# Nanobody variants against competence protein ComFB

The target is competence protein ComFB from Eubacteriales, possibly a single domain of it.

Target sequence: MHLFNVMETLVMDVIDETVKQKKLCDCPRCRLDTAAIALNNLPPVYVVTAEGQSIKSNFSQYRIDAMRMVAKAVEVVKHQPHHKAGA

Starting nanobody, numbered sequentially along the chain: QVQLQESGGGLVQAGGSLRLSCTASGRTFSLKTMGWFRQAPGKEREFVATVFWKQGLTDYADSVKGRFTISRDNAKNTVYLQMNSLKPEDTAVYYCAAARRLTMDDESEYDYWGQGTQVTVSS

Backbone model:
């Protein structure tokens, strides 16, 4: 049993997919910069992993919100040269 | 190219307990969610429980919450469904399902399905 932010899990999952699609550089800095920007602009969804409040009815919306915010964060990261990106 | 094998179904009296198992084989590293669905005769298949494979987050259908517990053993590529306080309305074929994405009660997002195991709860 532990405290869990559903949005953090979703954002990291969406970033993984974004990197697979070559829309974001696969380096730790780009991944973490993207995550930080996205999470700072999303309401957190804290739950307890055992016997916590059900989130299933809202889960699709949480995923949509995460996808939208990651997309915005990717555009910010692409235009901030914190490293030498290949594309 | 994931195969799911359920076991543990059977006949049990109302108020009793049963534990289902589902073992995944093949390219299991791609799995992000495992879950259980069930289908009673003449009814549509319905969601029962889900668990995020890596994170351990769970959720349940309202009708089983507090009575059923989903758990997983990542080392054995196995998910379990502990069913307590069973009722005749829990009678159904129970299906194990797995998804390559994080999902919950949307059965269309599950990529792999087992053949099902019959659970019958007598009064």
């Amino acid at each position: 049993m532990h405290l869990f932010n559903v949005m953090e899990t979703l954002v990291m999952d969406v970033i993984d997919e974004t990197v697979k699609q070559k829309k974001l550089c696969d380096c730790p800095r780009c991944r973490l910069d993207t995550a930080a920007i996205a999470l700072n602009n999303l309401p957190p969804v804290y739950v307890v992993t055992a016997e916590g409040q059900s989130i299933k009815s809202n889960f699709s919306q949480y995923r949509i919100d995460a996808m939208r915010m990651v997309a915005k964060a990717v555009e910010v990261v692409k235009h901030q040269p914190h490293h030498k990106a290949g594309a | 190219q994931v195969q799911l094998q359920e076991s543990g179904g059977g006949l049990v009296q109302a108020g009793g307990s049963l534990r289902l198992s589902c073992t995944a084989s093949g390219r299991t590293f791609s799995l992000k969610t495992m879950g259980w669905f069930r289908q009673a005769p003449g009814k549509e298949r319905e969601f029962v429980a889900t668990v995020f494979w890596k994170q351990g987050l769970t959720d349940y259908a309202d009708s089983v919450k507090g009575r059923f517990t989903i758990s997983r053993d990542n080392a054995k590529n196995t998910v379990y469904l502990q069913m307590n306080s069973l009722k005749p309305e829990d009678t159904a074929v129970y299906y194990c399902a797995a998804a390559r994405r994080l999902t919950m009660d949307d059965e269309s997002e599950y990529d792999y399905w087992g053949q099902g195991t019959q659970v019958t709860v007598s009064s």

All structures and changes in binding described here are computed, not measured.

(1) With the binder swaps Phe52Leu/Leu57Ile/Asp59Lys, all in CDR2, affinity will probably decrease. No reliable complex emerges. The original Phe52 rests on target Thr9 and Phe59, Leu57 on target Phe4, and Asp59 hydrogen-bonds to target Ser54 and the backbone of Ile55 and Lys56. Lysine cannot accept those bonds and may repel target Lys56, though any of the swaps could contribute. The starting sequence remains the working design.

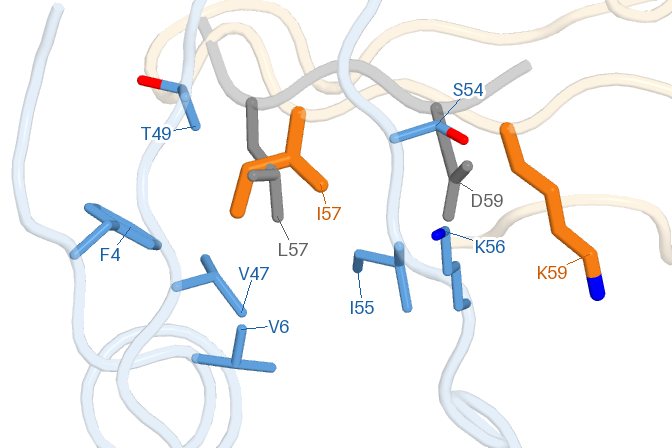
Leu57Ile and Asp59Lys near target Phe4, Ser54 and Lys56, with old side chains gray, new ones orange and target residues blue. These views use one predicted model apiece and draw its polar contacts as dashes; the text follows the consensus of the predictions, so the two can differ.

(2) Following Met104Gln in CDR3, the binder is predicted to bind much less tightly, with no dependable placement. Methionine lies against target Ile55, Lys56 and Phe59. A polar amide plausibly serves this largely nonpolar patch less well, at least with the present neighbors. Met104 stays.

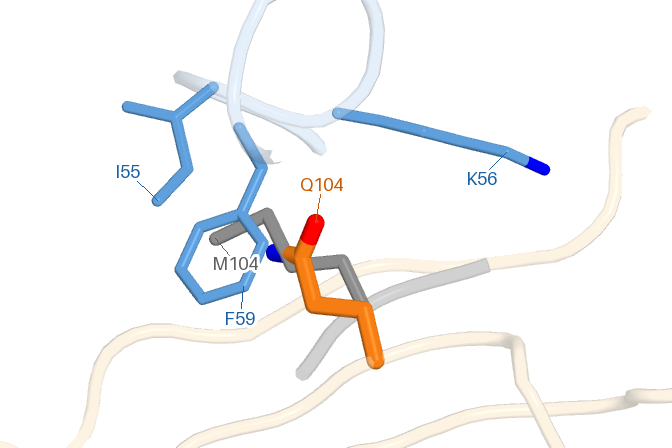
Met104Gln beside target Ile55, Lys56 and Phe59.

(3) The computed outcome for Gln55Lys/Leu57Ile/Met104Pro is a loss. Binder Ile57 adds target Val6 and Val47 to its Phe4 contact, and Asp59 trades its hydrogen bond to target Ser54 for a salt bridge with Lys56. However, Lys55 gives up target Thr9 and Pro104 gives up target Ile55. These losses may outweigh the gains, and the variant is dropped.

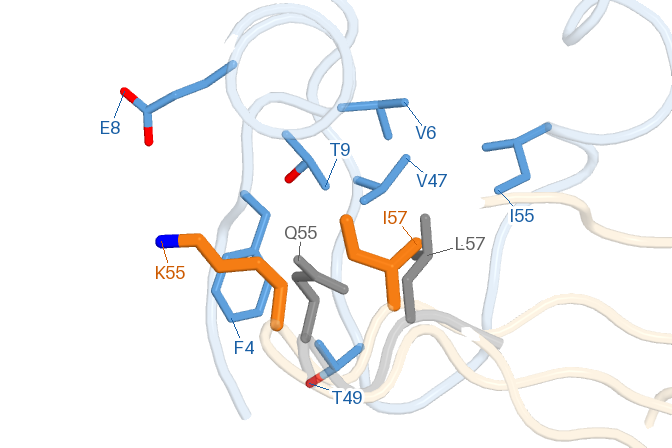
Leu57Ile and Gln55Lys near target Phe4, Val6, Thr9 and Val47.

(4) For Phe52Ala/Leu57Phe/Met104Leu/Asp105Phe, predicted binding deteriorates sharply, and the complex is uncertain. Alanine removes the ring that meets target Thr9 and Phe59, while phenylalanine replaces an acid beside target Lys56. Both are plausible costs, but neither is isolated. Nothing is retained.

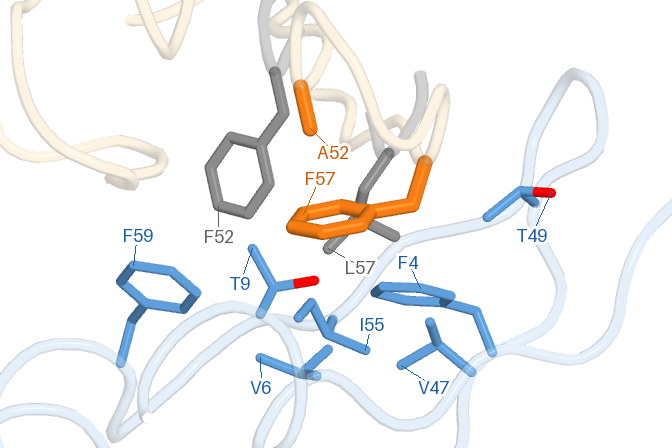
Leu57Phe and Phe52Ala near target Phe4, Thr9 and Phe59.

(5) Leu102Met in CDR3 yields a binder expected to grip far less firmly than the working design. Leucine lies against target Asp13, and its backbone hydrogen-bonds to target Arg63. The variant has no trustworthy model, and the old contacts do not explain so large a loss from so mild a swap. Leu102 stays.

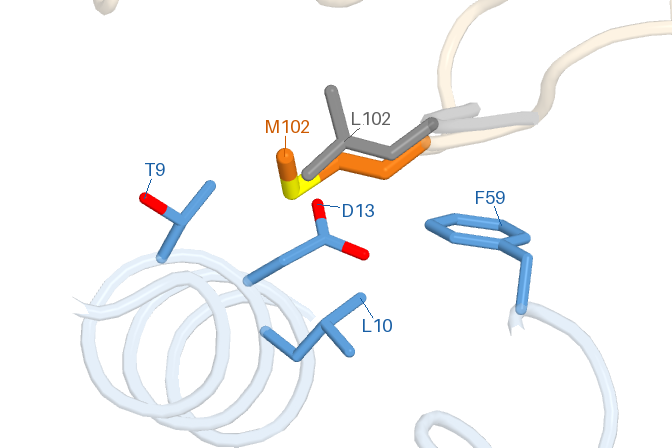
Leu102Met beside target Thr9, Leu10, Asp13 and Phe59.

(6) Leu57Ser probably makes a much worse binder and is discarded. No convincing complex forms. Leucine covers the aromatic ring of target Phe4, and a small polar serine presumably leaves that ring exposed.

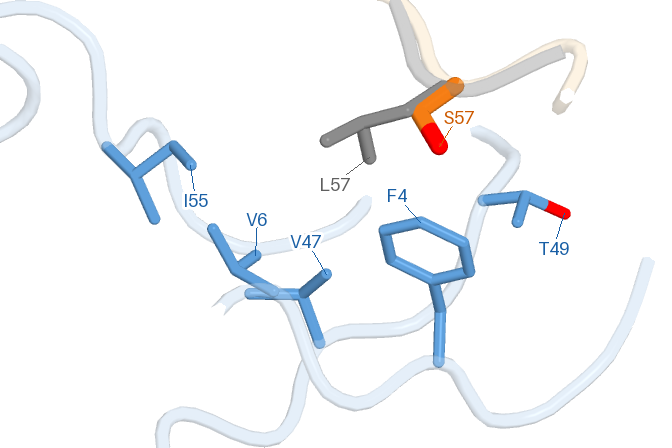
Leu57Ser, overlaid on the earlier design's pose, near target Phe4, Val6 and Val47.

(7) With Phe52Trp/Gln55Glu/Asp59Thr/Met104Gln, affinity will probably increase. Binder Trp52 keeps target Thr9 and Phe59, and Glu55 keeps target Phe4 and Thr9. Thr59 forgoes aspartate's hydrogen bonds and rests on target Gly52 and Lys56, while Gln104 retains only target Phe59. Elsewhere, binder Lys32 gains a salt bridge to target Asp16 and Leu57 reaches target Thr49 and Gly52, though binder Phe47 leaves target Lys56. The interface may have reseated, accommodating the glutamine that was costly alone. This becomes the working design.

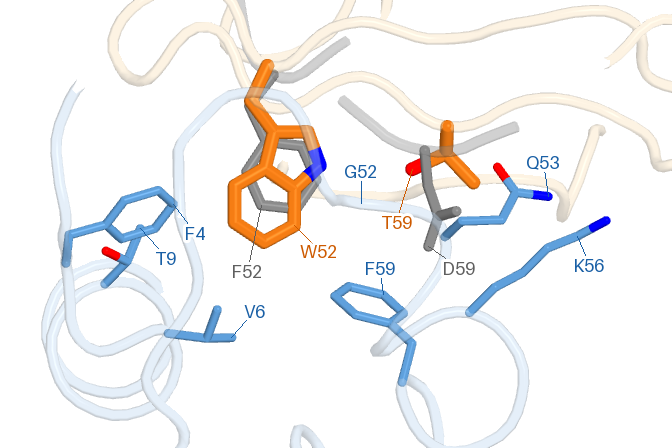
Asp59Thr and Phe52Trp near target Thr9, Gly52, Lys56 and Phe59.

(8) Following Leu102Met in this new background, the binder is predicted to bind more tightly. Methionine preserves leucine's contacts with target Thr9 and Asp13 and the backbone hydrogen bond to target Arg63, and adds another to Asp13. The contrast with variant 5 suggests that the swap's value depends on how the surrounding loops sit. Met102 is carried forward.

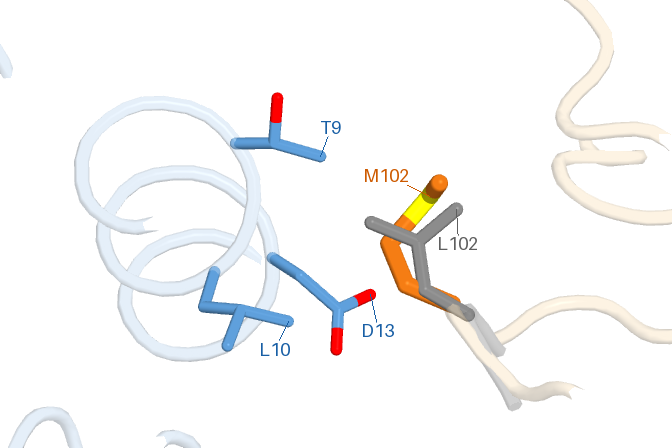
Leu102Met beside target Thr9, Leu10 and Asp13.

(9) The computed outcome for Glu55Arg/Met102Ile/Asp105Glu is a gain. Binder Arg55 loses target Thr9 and a backbone bond to His2, but forms a salt bridge with Glu8. Ile102 keeps its backbone bonds and extends to target Leu10 and Phe59, nonpolar partners suited to its branched side chain. Glu105 only grazes target Lys56, with which aspartate had paired. Binder Trp52 and Leu57 also pick up target Ile55 and Val47, respectively. All three swaps enter the working design.

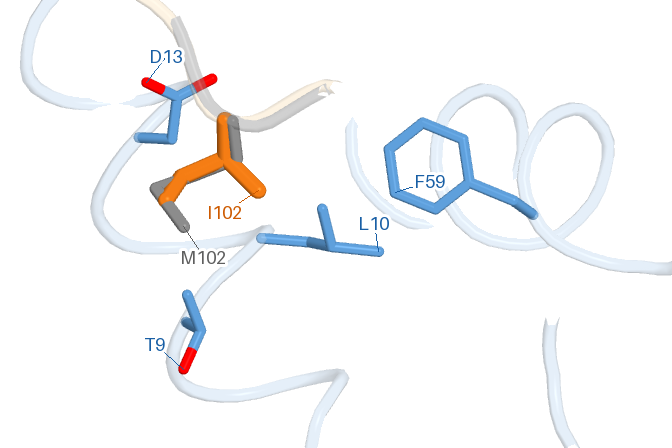
Met102Ile beside target Thr9, Leu10, Asp13 and Phe59.

(10) For Arg55Leu/Ile102Tyr/Glu109Gln, predicted binding deteriorates greatly, leaving no credible complex. The swaps remove the charges that pair with target Glu8 and, from CDR3 position 109, with target Arg63. Tyrosine may also be too bulky for isoleucine's place between target Leu10 and Phe59. The variant is set aside.

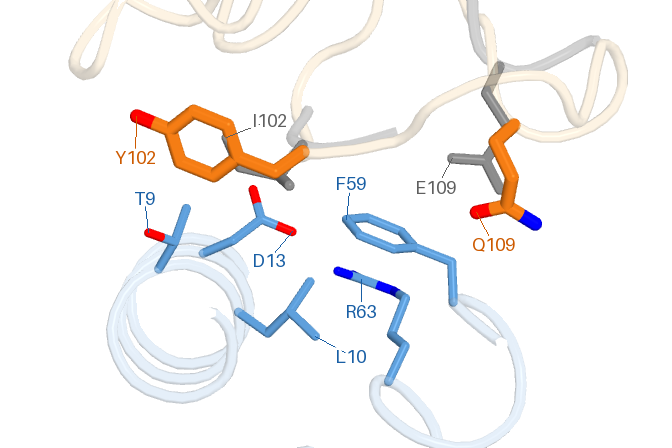
Ile102Tyr and Glu109Gln near target Leu10, Phe59 and Arg63.

(11) Trp52Leu/Arg101Tyr/Gln104Tyr yields a binder expected to grip much less firmly, with its position unresolved. Tryptophan now spans target Phe4, Val6, Thr9, Ile55 and Phe59, an area leucine is unlikely to cover. Tyrosine cannot reproduce the salt bridges from CDR3 Arg101 to target Asp13 and Glu17, and Tyr104 adds bulk near target Phe59. None is kept.

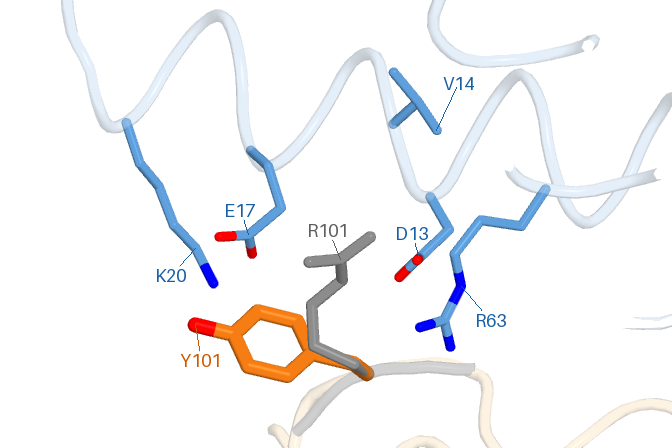
Arg101Tyr, overlaid on the earlier design's pose, near target Asp13, Glu17 and Arg63.

(12) Leu57Glu/Arg101His/Ile102Phe/Glu109Ser probably makes a far worse binder and is rejected. Without a reliable model, the causes are conjecture. Glutamate brings charge to leucine's niche among target Phe4, Val47 and Ile55, and phenylalanine may crowd target Leu10 and Phe59. Histidine and serine are poor substitutes for the charges facing target Asp13, Glu17 and Arg63.

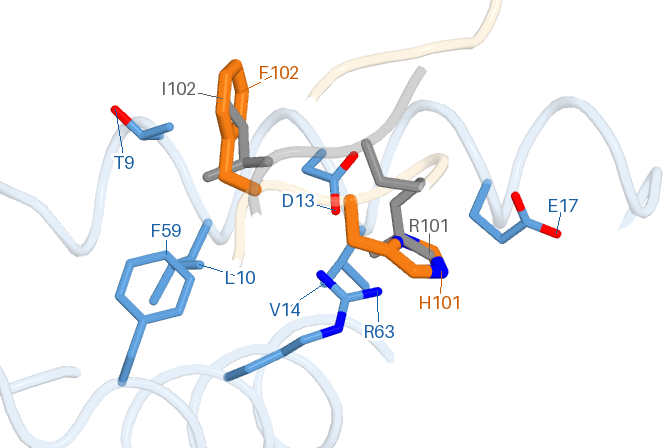
Ile102Phe and Arg101His near target Leu10, Asp13, Glu17 and Phe59.

(13) With Glu105Asp, affinity will probably stay about the same. Aspartate rests against target Lys56, which glutamate only brushes, but this brings no evident benefit. The swap at this position therefore probably contributed little to variant 9. Glu105 stays.

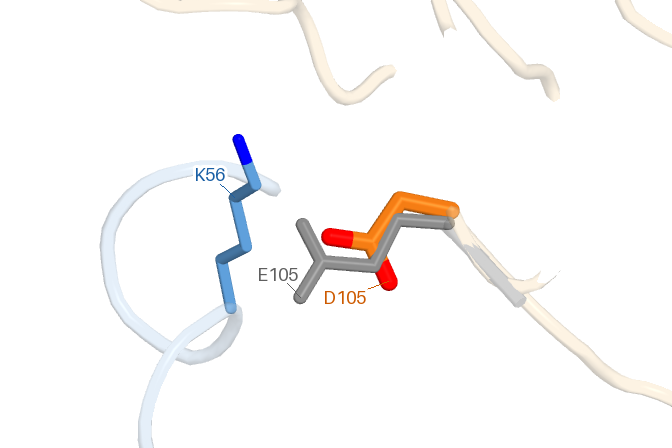
Glu105Asp beside target Lys56.

(14) Following Gly56Val in CDR2, the binder is predicted to bind less tightly. Glycine scarcely meets target Thr49, whereas valine makes a backbone hydrogen bond with target Ala50. However, binder Thr58 loses its backbone bond to target Thr49, Leu57 leaves that same residue, and Trp52 leaves target Phe4. Glycine's flexibility may let the loop seat its neighbors, and it is retained.

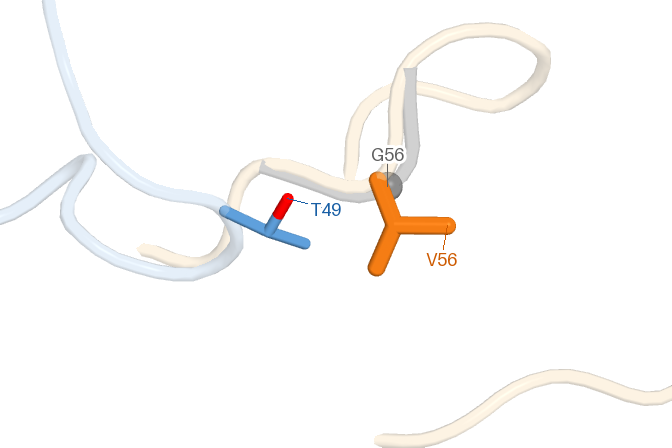
Gly56Val beside target Thr49.

(15) The computed outcome for Arg55Lys/Leu57Asp/Thr59Ser/Glu109Arg is a large loss, with no well-defined complex. The changes at 55 and 59 are conservative. Likelier causes are the acid placed by target Phe4 and Val47, and the arginine that turns attraction to target Arg63 into repulsion. The working design stands.

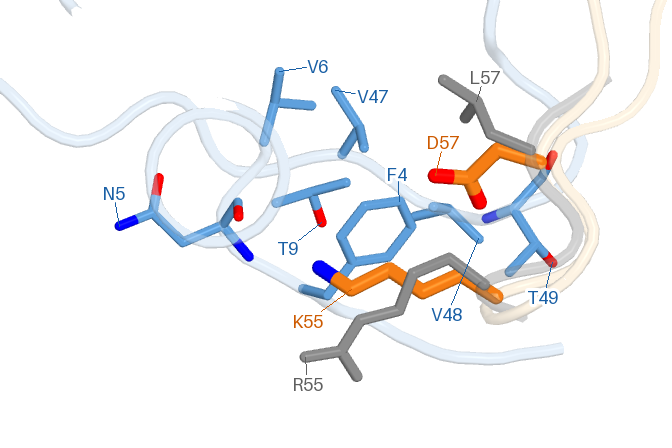
Leu57Asp and Arg55Lys, overlaid on the earlier design's pose, near target Phe4, Thr9 and Val47.

(16) For Arg55Ala/Thr58Ser/Thr59Tyr/Glu109Val, predicted binding deteriorates markedly. Binder Ala55 still touches target Phe4, but the salt bridges to target Glu8 and Arg63 vanish. Ser58 lacks threonine's backbone bonds to target Thr49 and Gly52, and Tyr59 merely skims target Ser54 instead of resting on Gly52 and Lys56. CDR2 appears to have shifted, perhaps to make room for tyrosine. The swaps are dropped.

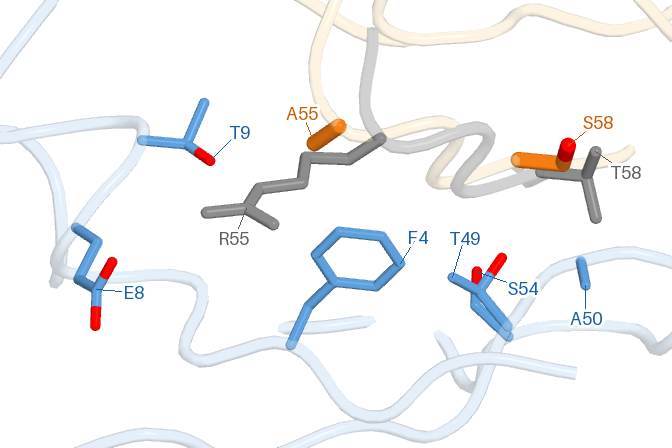
Thr58Ser and Arg55Ala near target Phe4, Glu8, Thr49 and Ser54.

(17) Gln104Ala yields a binder expected to grip far less firmly, and no dependable complex is found. Glutamine lies against target Phe59, as methionine did. Alanine is probably too short to fill that space, so Gln104 stays.

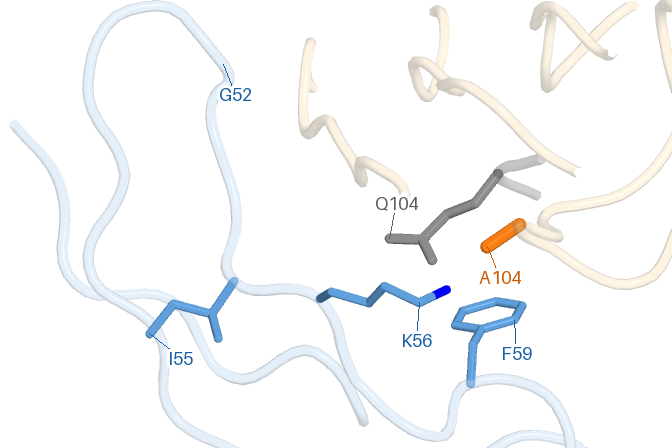
Gln104Ala near target Ile55, Lys56 and Phe59.

(18) Lys32Met/Trp52Arg/Arg55Lys/Arg101Gly probably makes a much worse binder, whose placement is uncertain. Removing CDR1 Lys32 and Arg101 strips the positive partners from target Asp13, Asp16 and Glu17. Arginine at 52 also puts charge where tryptophan covers a mostly nonpolar surface. Either could account for the loss, and nothing is adopted.

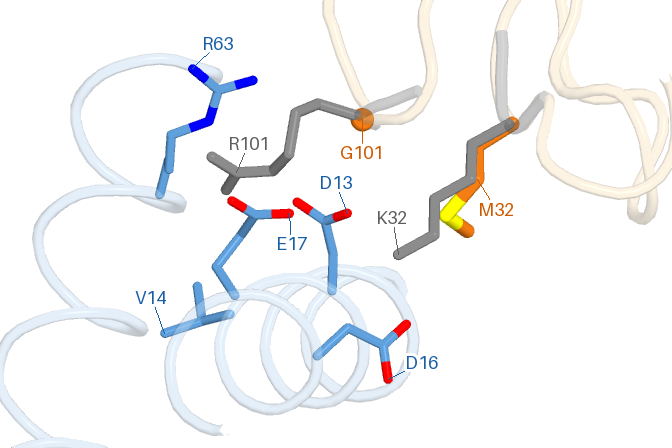
Arg101Gly and Lys32Met, overlaid on the earlier design's pose, near target Asp13, Asp16 and Glu17.

(19) With Arg55Val, affinity will probably change little. Valine keeps target Phe4 and gains a backbone hydrogen bond to target His2. The salt bridge to target Glu8 disappears, as do the contacts of binder Trp52 with target Phe4 and binder Leu57 with target Val47. That bridge thus appears dispensable, although Arg55 is kept.

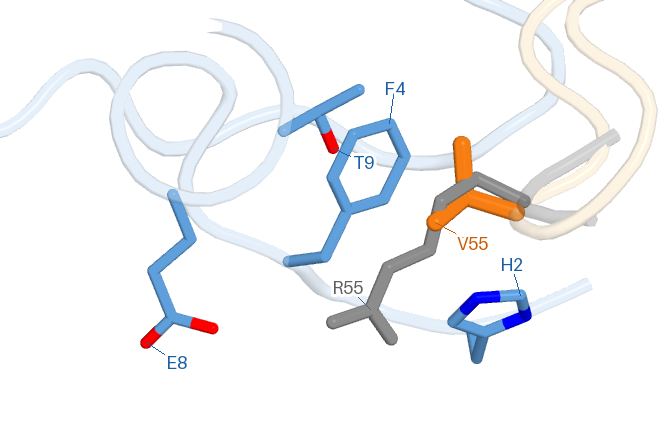
Arg55Val beside target His2, Phe4, Glu8 and Thr9.

The best design overall is variant 9, which differs from the start by Phe52Trp/Gln55Arg/Asp59Thr/Leu102Ile/Met104Gln/Asp105Glu. It is predicted to bind far better than the start, and its interface is modelled with confidence.

Final sequence: QVQLQESGGGLVQAGGSLRLSCTASGRTFSLKTMGWFRQAPGKEREFVATVWWKRGLTTYADSVKGRFTISRDNAKNTVYLQMNSLKPEDTAVYYCAAARRITQEDESEYDYWGQGTQVTVSS

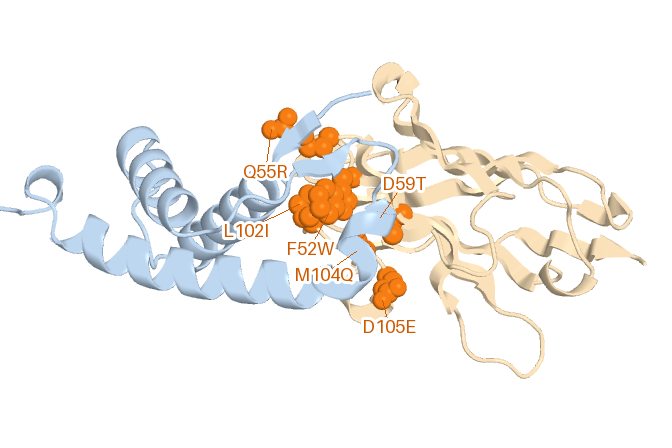
The whole final complex, with the target pale blue, the binder pale orange and side chains that differ from the start as orange spheres.

The predictions favor a binder that covers the target's nonpolar surface around Phe4, Val6, Leu10, Val47, Ile55 and Phe59. This is best served by a large aromatic at binder position 52, leucine at 57, an aliphatic side chain such as isoleucine at 102, and a side chain at 104 long enough to reach target Phe59. Binder Gly56 and the compact Thr58 and Thr59 appear to keep CDR2 against target Thr49 and Gly52.

Around this core, the models favor complementary charges: binder Lys32 and Arg101 facing target Asp13, Asp16 and Glu17, binder Glu109 facing target Arg63, and framework Asp62 facing target Lys56. None of these pairs is tested alone. Position 55 accepts arginine or valine, and 105 accepts either acid.

The predictions disfavor polar or charged residues at 57, valine at 56 and alanine at 104. On the weaker evidence of combined swaps, they also disfavor smaller or charged residues at 52, aromatics at 59 or 102, and loss of the charges at 32, 101 and 109. These preferences depend on context, since Met104Gln and Leu102Met each lower predicted binding in the starting design, yet both appear in later improvements.